Side-chain replacements in a minibinder against a bacterial dodecin domain-containing protein

The target was a bacterial dodecin domain-containing protein, with this sequence: MTDHVYRLTEVVGSSETSVDDAIRTAVAKAAQTIRNIEWFQTQEIRGHVEDGAVQHFQVTMKIGFRVD

The starting minibinder had this sequence: GEAERQRRFQRAYREVAALFKEAFRERGFEVEVEVDDENEIYIASKDERAADVFYDIDFEMRRKLRAIDPEAARAVSFVLFKGPNRPKLNR

A model of the two together, with the target as the first chain:
């Protein structure tokens, strides 16, 4: 196969645990309905802070996948 | 046991899912909200701008969930799909 078509979908993952958990969960959820996911690209990391402590992480990302 | 705890979590998540939908509507967005068999609350919107208000709604919903079931709150992940170009799988 000499050519592939790729698509992107945007997702936001949110986790009280960590940035990597937010990413892994978002990709895992996307994988339930999307075949051939090949990459992600973080667009933004945000978090809520309360009483001097990070309460949760929010990661905006694009997920790339091959359309067969 | 574990099954009873998961059923309790699922009840809490379904309650919060309705609150998610209302919170988005109060800000002018219609979203679909689903609770899966995992500890995830899934939000989908055709309007990419819904993500702009998600930060505040995320915080509000986590506070409400902690008041309902703090263990469920620690276990939950929220996932928002943005925009109209959601992938489709052949069926």
């Amino acid at each position: 196969m000499t050519d592939h078509v790729y698509r992107l979908t945007e997702v936001v993952g949110s986790s009280e645990t960590s940035v990597d958990d937010a990413i892994r969960t978002a990709v895992a959820k996307a994988a339930q309905t999307i075949r051939n996911i090949e990459w992600f690209q973080t667009q933004e990391i945000r978090g809520h802070v309360e009483d001097g402590a990070v309460q949760h992480f929010q990661v905006t990302m694009k997920i790339g996948f091959r359309v067969d | 046991g574990e099954a009873e705890r998961q059923r309790r979590f699922q009840r809490a998540y379904r309650e919060v899912a309705a609150l998610f939908k209302e919170a988005f509507r109060e800000r002018g967005f219609e979203v679909e909200v689903e609770v899966d068999d995992e500890n995830e609350i899934y939000i989908a919107s055709k309007d990419e701008r819904a993500a702009d208000v998600f930060y505040d709604i995320d915080f509000e919903m986590r506070r409400k969930l902690r008041a309902i079931d703090p263990e469920a709150a620690r276990a939950v992940s929220f996932v928002l799909f943005k925009g109209p170009n959601r992938p489709k799988l052949n069926r």

All structures and binding outcomes described here were computed, not measured.

The first design changed the binder's aspartate 58 to lysine. From the second helix, Asp58 had hydrogen-bonded to the target's Ser14 and Gln58 and rested against its His56. The replacement was predicted to weaken binding greatly, and the binder could not be placed reliably. A long, positive side chain probably could not stand in for a short hydrogen-bond acceptor.

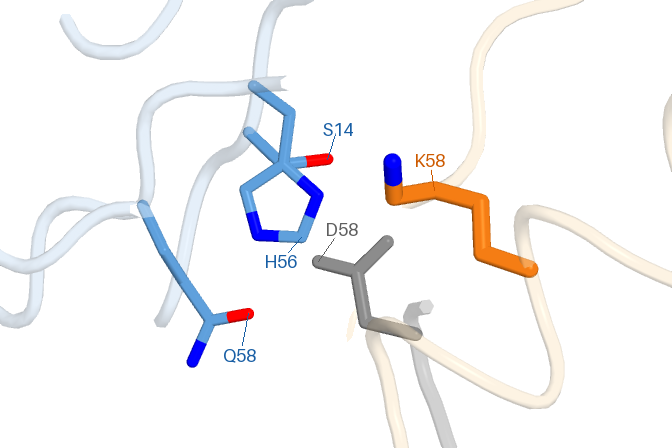
Aspartate 58 (gray) to lysine (orange), with the target's Ser14, His56 and Gln58 in blue. Throughout, dashed lines are the polar contacts of just the one model drawn; the text goes by what most predictions agree on, which may be fewer bonds.

The starting design remained the current lead, and its phenylalanine 54 was changed to aspartate. The ring, also on the second helix, had lain against the target's Val12 and Gln58. This design came out behind in the prediction. Its binding position was uncertain, plausibly because a charge was a poor partner for the nonpolar valine.

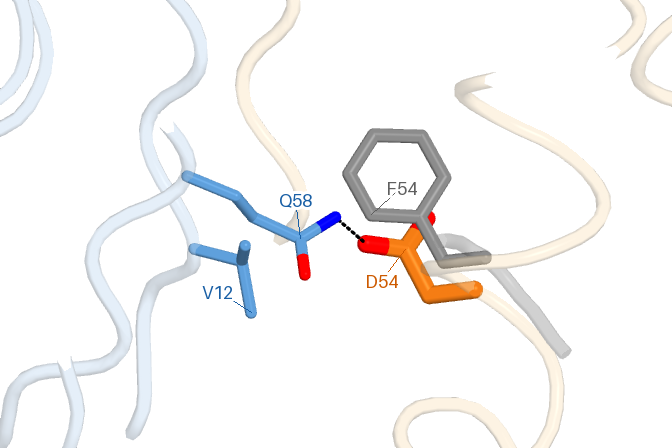
Phenylalanine 54 to aspartate, with the target's Val12 and Gln58.

Farther along that helix, arginine 62 was changed to tyrosine. Arg62 had hydrogen-bonded to the backbone and side chain of the target's Ser14, touched its Ser15 and His56, and formed a salt bridge with its Glu16. The predicted effect was negative, and no dependable complex emerged. Tyrosine lacked the charge and probably could not reproduce the hydrogen bonding.

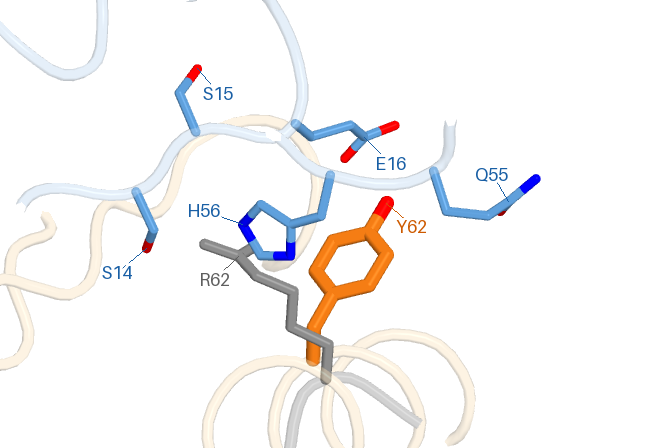
Arginine 62 to tyrosine, with the target's Ser14, Ser15, Glu16, Gln55 and His56.

Another design changed the binder's phenylalanine 54 to isoleucine, again removing the ring beside the target's Val12 and Gln58. It underperformed in silico, with no trustworthy placement. Taken with the aspartate result, this suggested that the site needed the size or flat shape of a ring, beyond a merely nonpolar side chain.

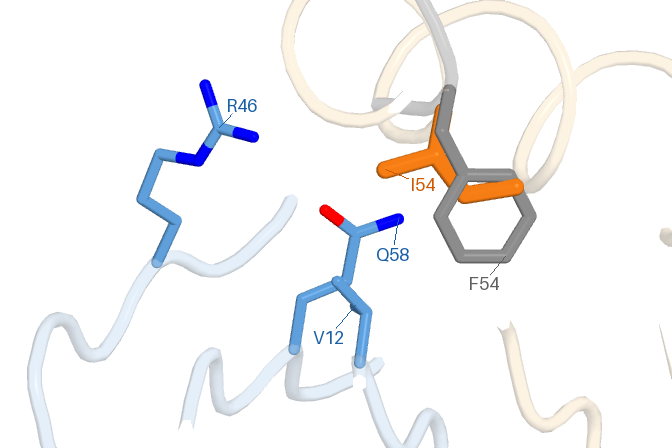
Phenylalanine 54 to isoleucine, with the target's Val12, Arg46 and Gln58.

On the binder's third strand, phenylalanine 78 was changed to leucine. Phe78 had leaned on the target's Ser14 and hydrogen-bonded to it, backbone to backbone. The replacement was predicted to be tolerated, with no real gain, and was not kept. Leu78 preserved those contacts, while the binder's Glu48 came near the like-charged Glu10 of the target. The backbone seemed to matter more here than the ring.

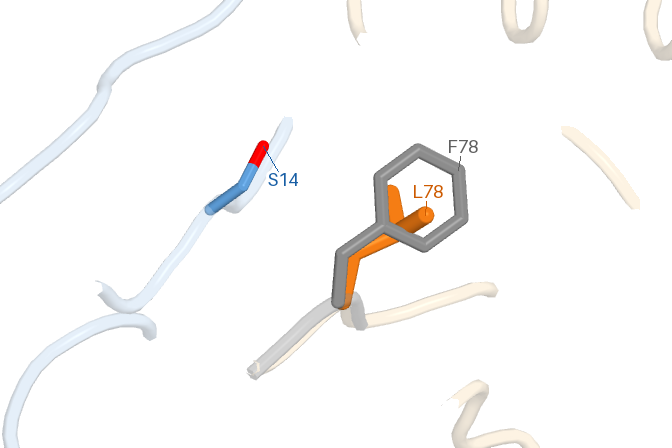
Phenylalanine 78 to leucine, with the target's Ser14.

Back on the second helix, aspartate 58 was changed to glutamate, lengthening the side chain that had met the target's Ser14, His56 and Gln58. This was predicted to weaken binding, and the arrangement of the complex was left in doubt. Since the charge was unchanged, the hydrogen bonds probably depended on aspartate's exact reach.

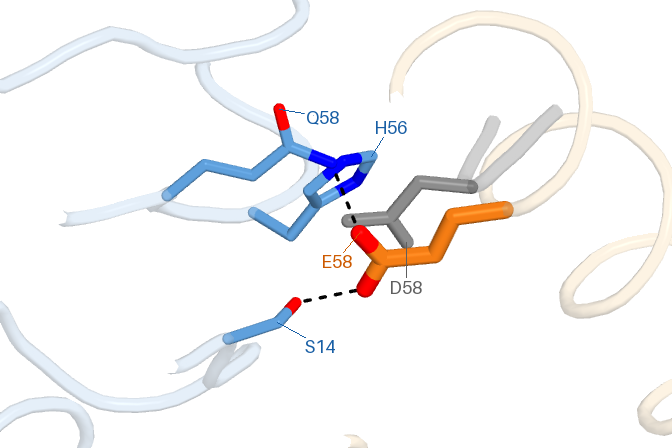
Aspartate 58 to glutamate, with the target's Ser14, His56 and Gln58.

Next, the binder's arginine 62 was changed to lysine. The arginine had engaged the target's Ser14, Ser15, Glu16 and His56. The design came out behind in the prediction and had no well-defined docking position. Positive charge alone was apparently insufficient, perhaps because arginine's broad, flat tip can donate hydrogen bonds across a wider span than lysine's amine.

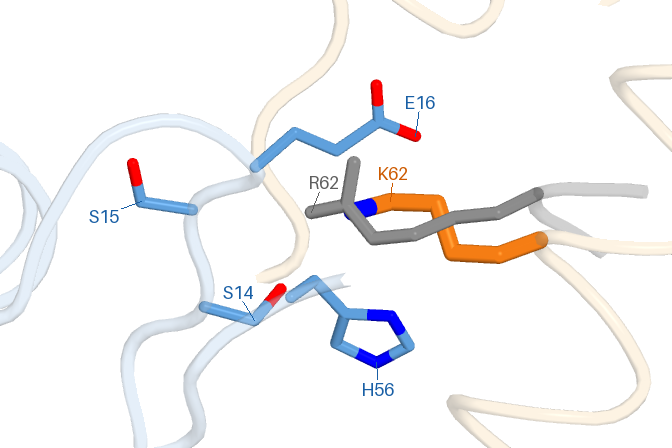
Arginine 62 to lysine, with the target's Ser14, Ser15, Glu16 and His56.

In a binder loop, lysine 88 was changed to phenylalanine. Lys88 had made no lasting contact with the target. The predicted effect was neutral, so the starting design stayed the current lead. Phe88 only grazed the target's Thr33, and the binder's Glu48 again approached the target's Glu10. The ring probably buried too little surface to matter.

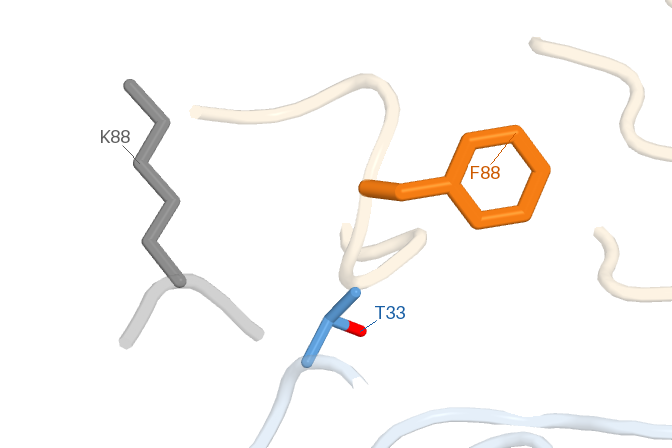
Lysine 88 to phenylalanine, with the target's Thr33 and the old binder overlaid on the new pose.

The next design changed both serine 77 to aspartate, on the third strand, and arginine 86 to phenylalanine, in the following loop. Ser77 had rested on the target's Thr25, while Arg86 had only brushed its Arg7 and Thr9. The pair was predicted to strengthen binding greatly, and this design became the current lead. Asp77 added a hydrogen bond to the target's Thr25 and contact with its Ser15, despite lying near its negative Asp21. Phe86 just skimmed the target's Thr9. The new hydrogen bond may have helped, but neither replacement was tried alone, so neither could take the credit.

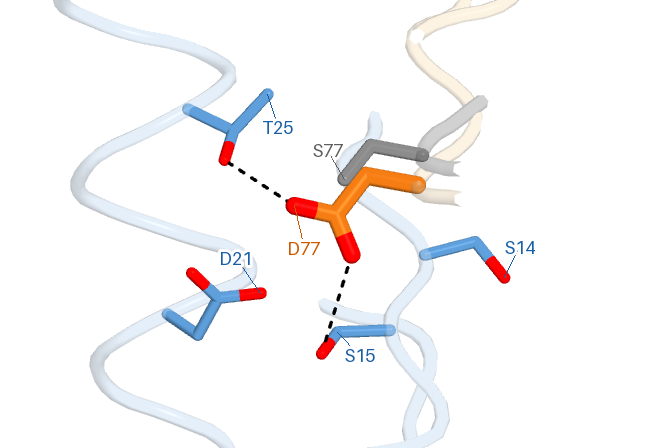
Serine 77 to aspartate, with the target's Ser14, Ser15, Asp21 and Thr25.

On this new lead, arginine 62 to tyrosine was tried again. Arg62 had retained its hydrogen bonds to the target's Ser14, its salt bridge with Glu16 and its contact with His56. The replacement was predicted to be severely damaging, and no reliable bound position was found. The gains elsewhere apparently could not compensate for losing this polar network.

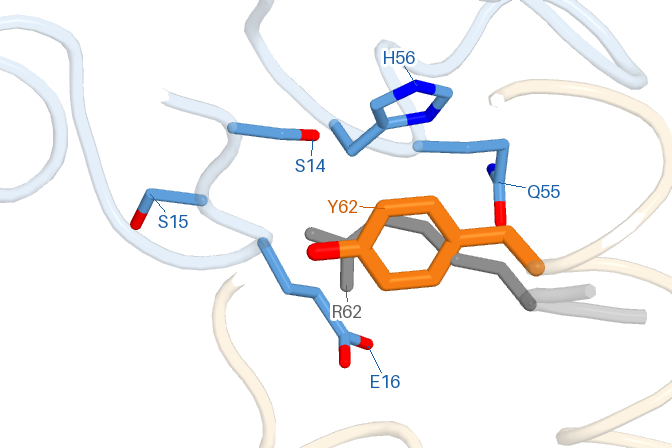
Arginine 62 to tyrosine, beside the target's Ser14, Ser15, Glu16, Gln55 and His56.

Aspartate 58 to glutamate was also repeated on the current lead, where Asp58 still hydrogen-bonded to the target's Ser14 and Gln58 and touched its His56. The design underperformed by a wide margin in silico, without a convincing complex. As before, one extra methylene group seemed to be more than the site could accommodate.

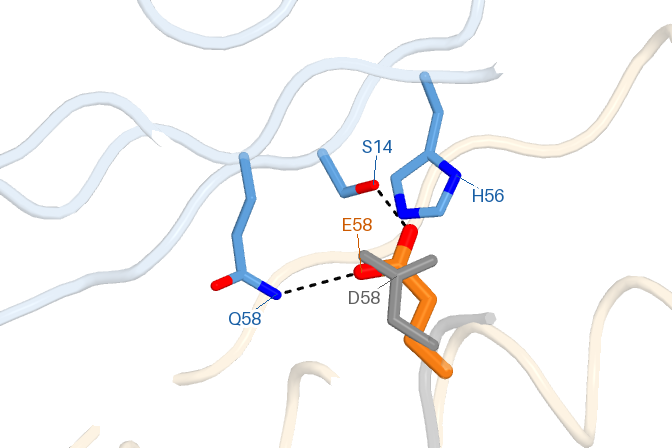
Aspartate 58 to glutamate, beside the target's Ser14, His56 and Gln58.

On the third strand, lysine 82 was changed to proline. Lys82 had lain against the target's Glu10, forming a salt bridge and a hydrogen bond between the backbones. The replacement was predicted to be advantageous and was carried forward. Pro82 still touched that glutamate but made neither bond, while the binder's Glu34 gained a salt bridge with the target's Lys29. The local contacts did not explain the gain, although proline's rigid ring may have steadied the strand.

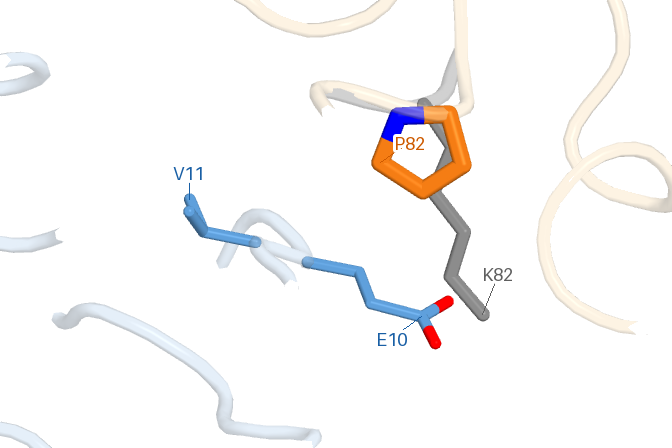
Lysine 82 to proline, with the target's Glu10 and Val11.

On the second strand, tyrosine 42 was changed to leucine. Tyr42 had pressed against Lys29 on the target's helix. This design came out ahead in the prediction and became the current lead. Leu42 kept the contact, and the binder's acidic residues regrouped around that lysine: Asp36 and Glu38 gained salt bridges, Glu40 settled against it, and Glu34 lost its bridge. The smaller leucine may have covered the lysine's hydrocarbon stem while leaving its charged tip more accessible.

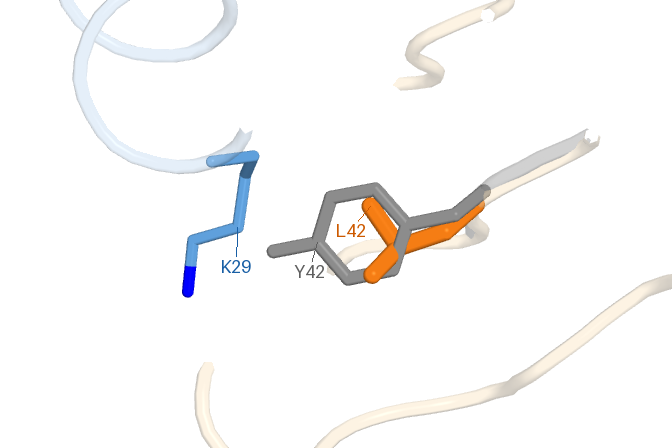
Tyrosine 42 to leucine, with the target's Lys29.

Two neighbors on the third strand then changed together, aspartate 77 to phenylalanine and phenylalanine 78 to valine. Asp77 had hydrogen-bonded to the target's Ser15 and Thr25, and Phe78 had paired with its Ser14. The predicted effect was strongly negative. Phe77 touched the target's Ser15, Asp21 and Thr25 without hydrogen bonding, and Val78 kept only the backbone bond. Contacts also shifted elsewhere, with the binder's Glu40, Asp58 and Arg62 losing some packing. The missing hydrogen bonds were a plausible cause, but the valine could have contributed too.

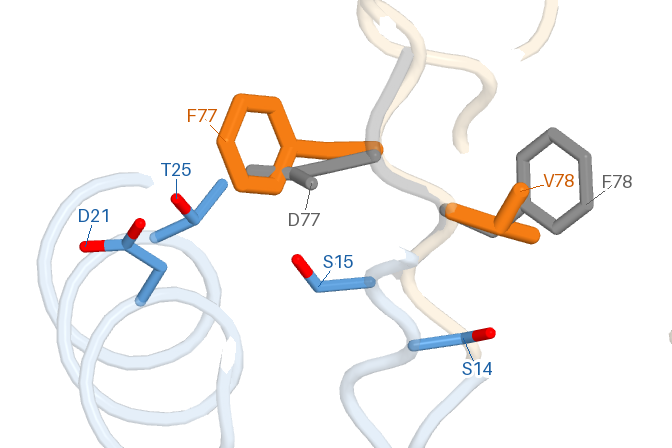
Aspartate 77 to phenylalanine and phenylalanine 78 to valine, with the target's Ser14, Ser15, Asp21 and Thr25.

On the second helix, phenylalanine 59 was changed to asparagine. Phe59 had sat against the target's His48. Predicted binding was essentially unchanged, and the replacement was not kept. Asn59 retained that contact and hydrogen-bonded to the target's His56, which no longer packed against the binder's Asp58. Gains and losses may have roughly canceled.

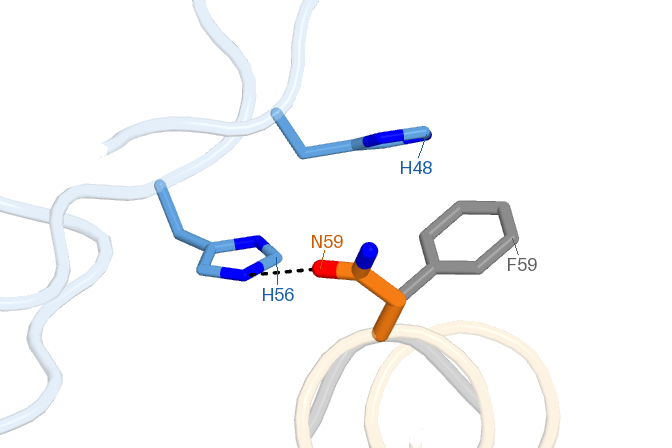
Phenylalanine 59 to asparagine, with the target's His48 and His56.

Another design changed glutamate 40 to alanine on the second strand. Glu40 had touched the target's Thr25 and Lys29, forming a salt bridge with the latter. The design outperformed the current lead in silico and took its place. Ala40 hardly reached the lysine, so the contacts offered no clear explanation. With the binder's Asp36 and Glu38 already serving that charge, removing another acid may have eased repulsion among them.

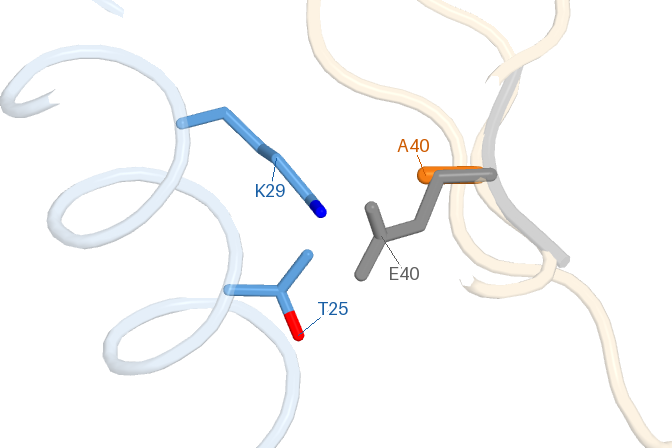
Glutamate 40 to alanine, with the target's Thr25 and Lys29.

A further design combined proline 82 to arginine, on the third strand, with proline 87 to valine, in the loop beyond. Pro82 had rested on the target's Glu10, and Pro87 on its Thr33 and Ile34. The pair was predicted to weaken binding and was not kept. Arg82 restored the salt bridge and backbone pairing with the target's Glu10 and added a hydrogen bond to its Thr9. Val87 paired with the backbone of the target's Tyr6 and touched its Leu8, while the binder's Phe86 left the target's Ala30. The loop seemed to have traded useful packing on the helix for hydrogen bonds, though the effects of the two replacements could not be separated.

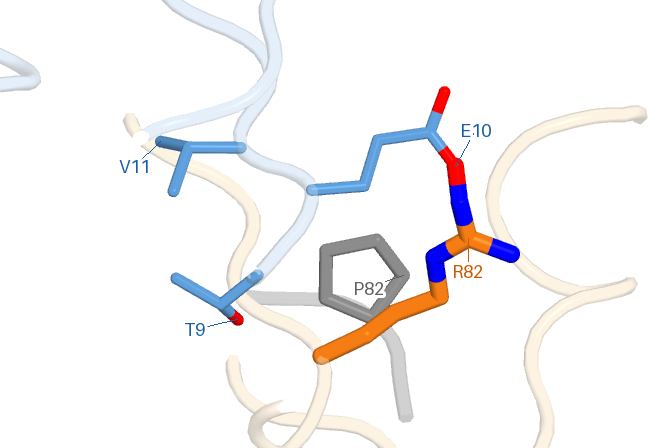
Proline 82 to arginine, with the target's Thr9, Glu10 and Val11.

The best design overall carried glutamate 40 to alanine, tyrosine 42 to leucine, serine 77 to aspartate, lysine 82 to proline and arginine 86 to phenylalanine. It came out far ahead of the start in the prediction, with a confidently modeled interface.

Its sequence was: GEAERQRRFQRAYREVAALFKEAFRERGFEVEVEVDDENAILIASKDERAADVFYDIDFEMRRKLRAIDPEAARAVDFVLFPGPNFPKLNR

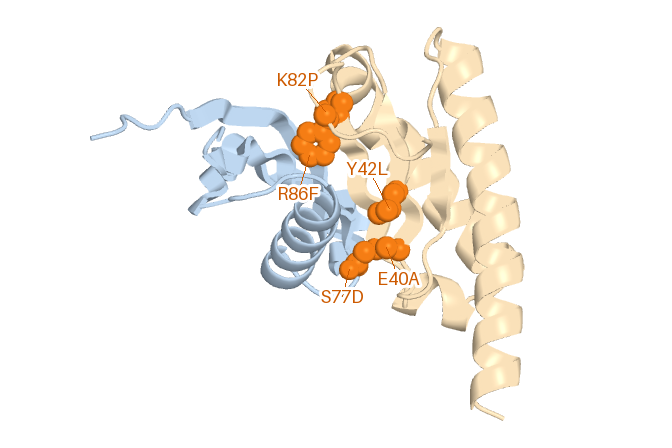
The whole final complex, with the target in pale blue, the binder in pale orange and the side chains that differ from the start as orange spheres.

Against this target, the predictions favored a binder strand paired with the backbone of the target's Val12 and Ser14, through Leu80 and Phe78, with the nonpolar Val79 and Phe81 facing the target's helix. Beside that strand, they favored a binder helix presenting an aromatic Phe54 to the target's Val12, a short acidic Asp58 to its Ser14 and Gln58, and Arg62 to its Ser14 and Glu16. Binder positions 59 and 78 were more forgiving, accepting asparagine and leucine respectively.

Around the target's Lys29, the preferred binder residues were Leu42, a small Ala40 and the acidic Asp36 and Glu38. The predictions also favored proline at binder position 82, and Asp77 together with Phe86, which in the best design joined Pro87 against the target's Ile34. They argued against even conservative replacements at binder positions 54, 58 and 62, against pairing Phe77 with Val78, and against exchanging the prolines at 82 and 87 for arginine and valine, despite the polar contacts that this added.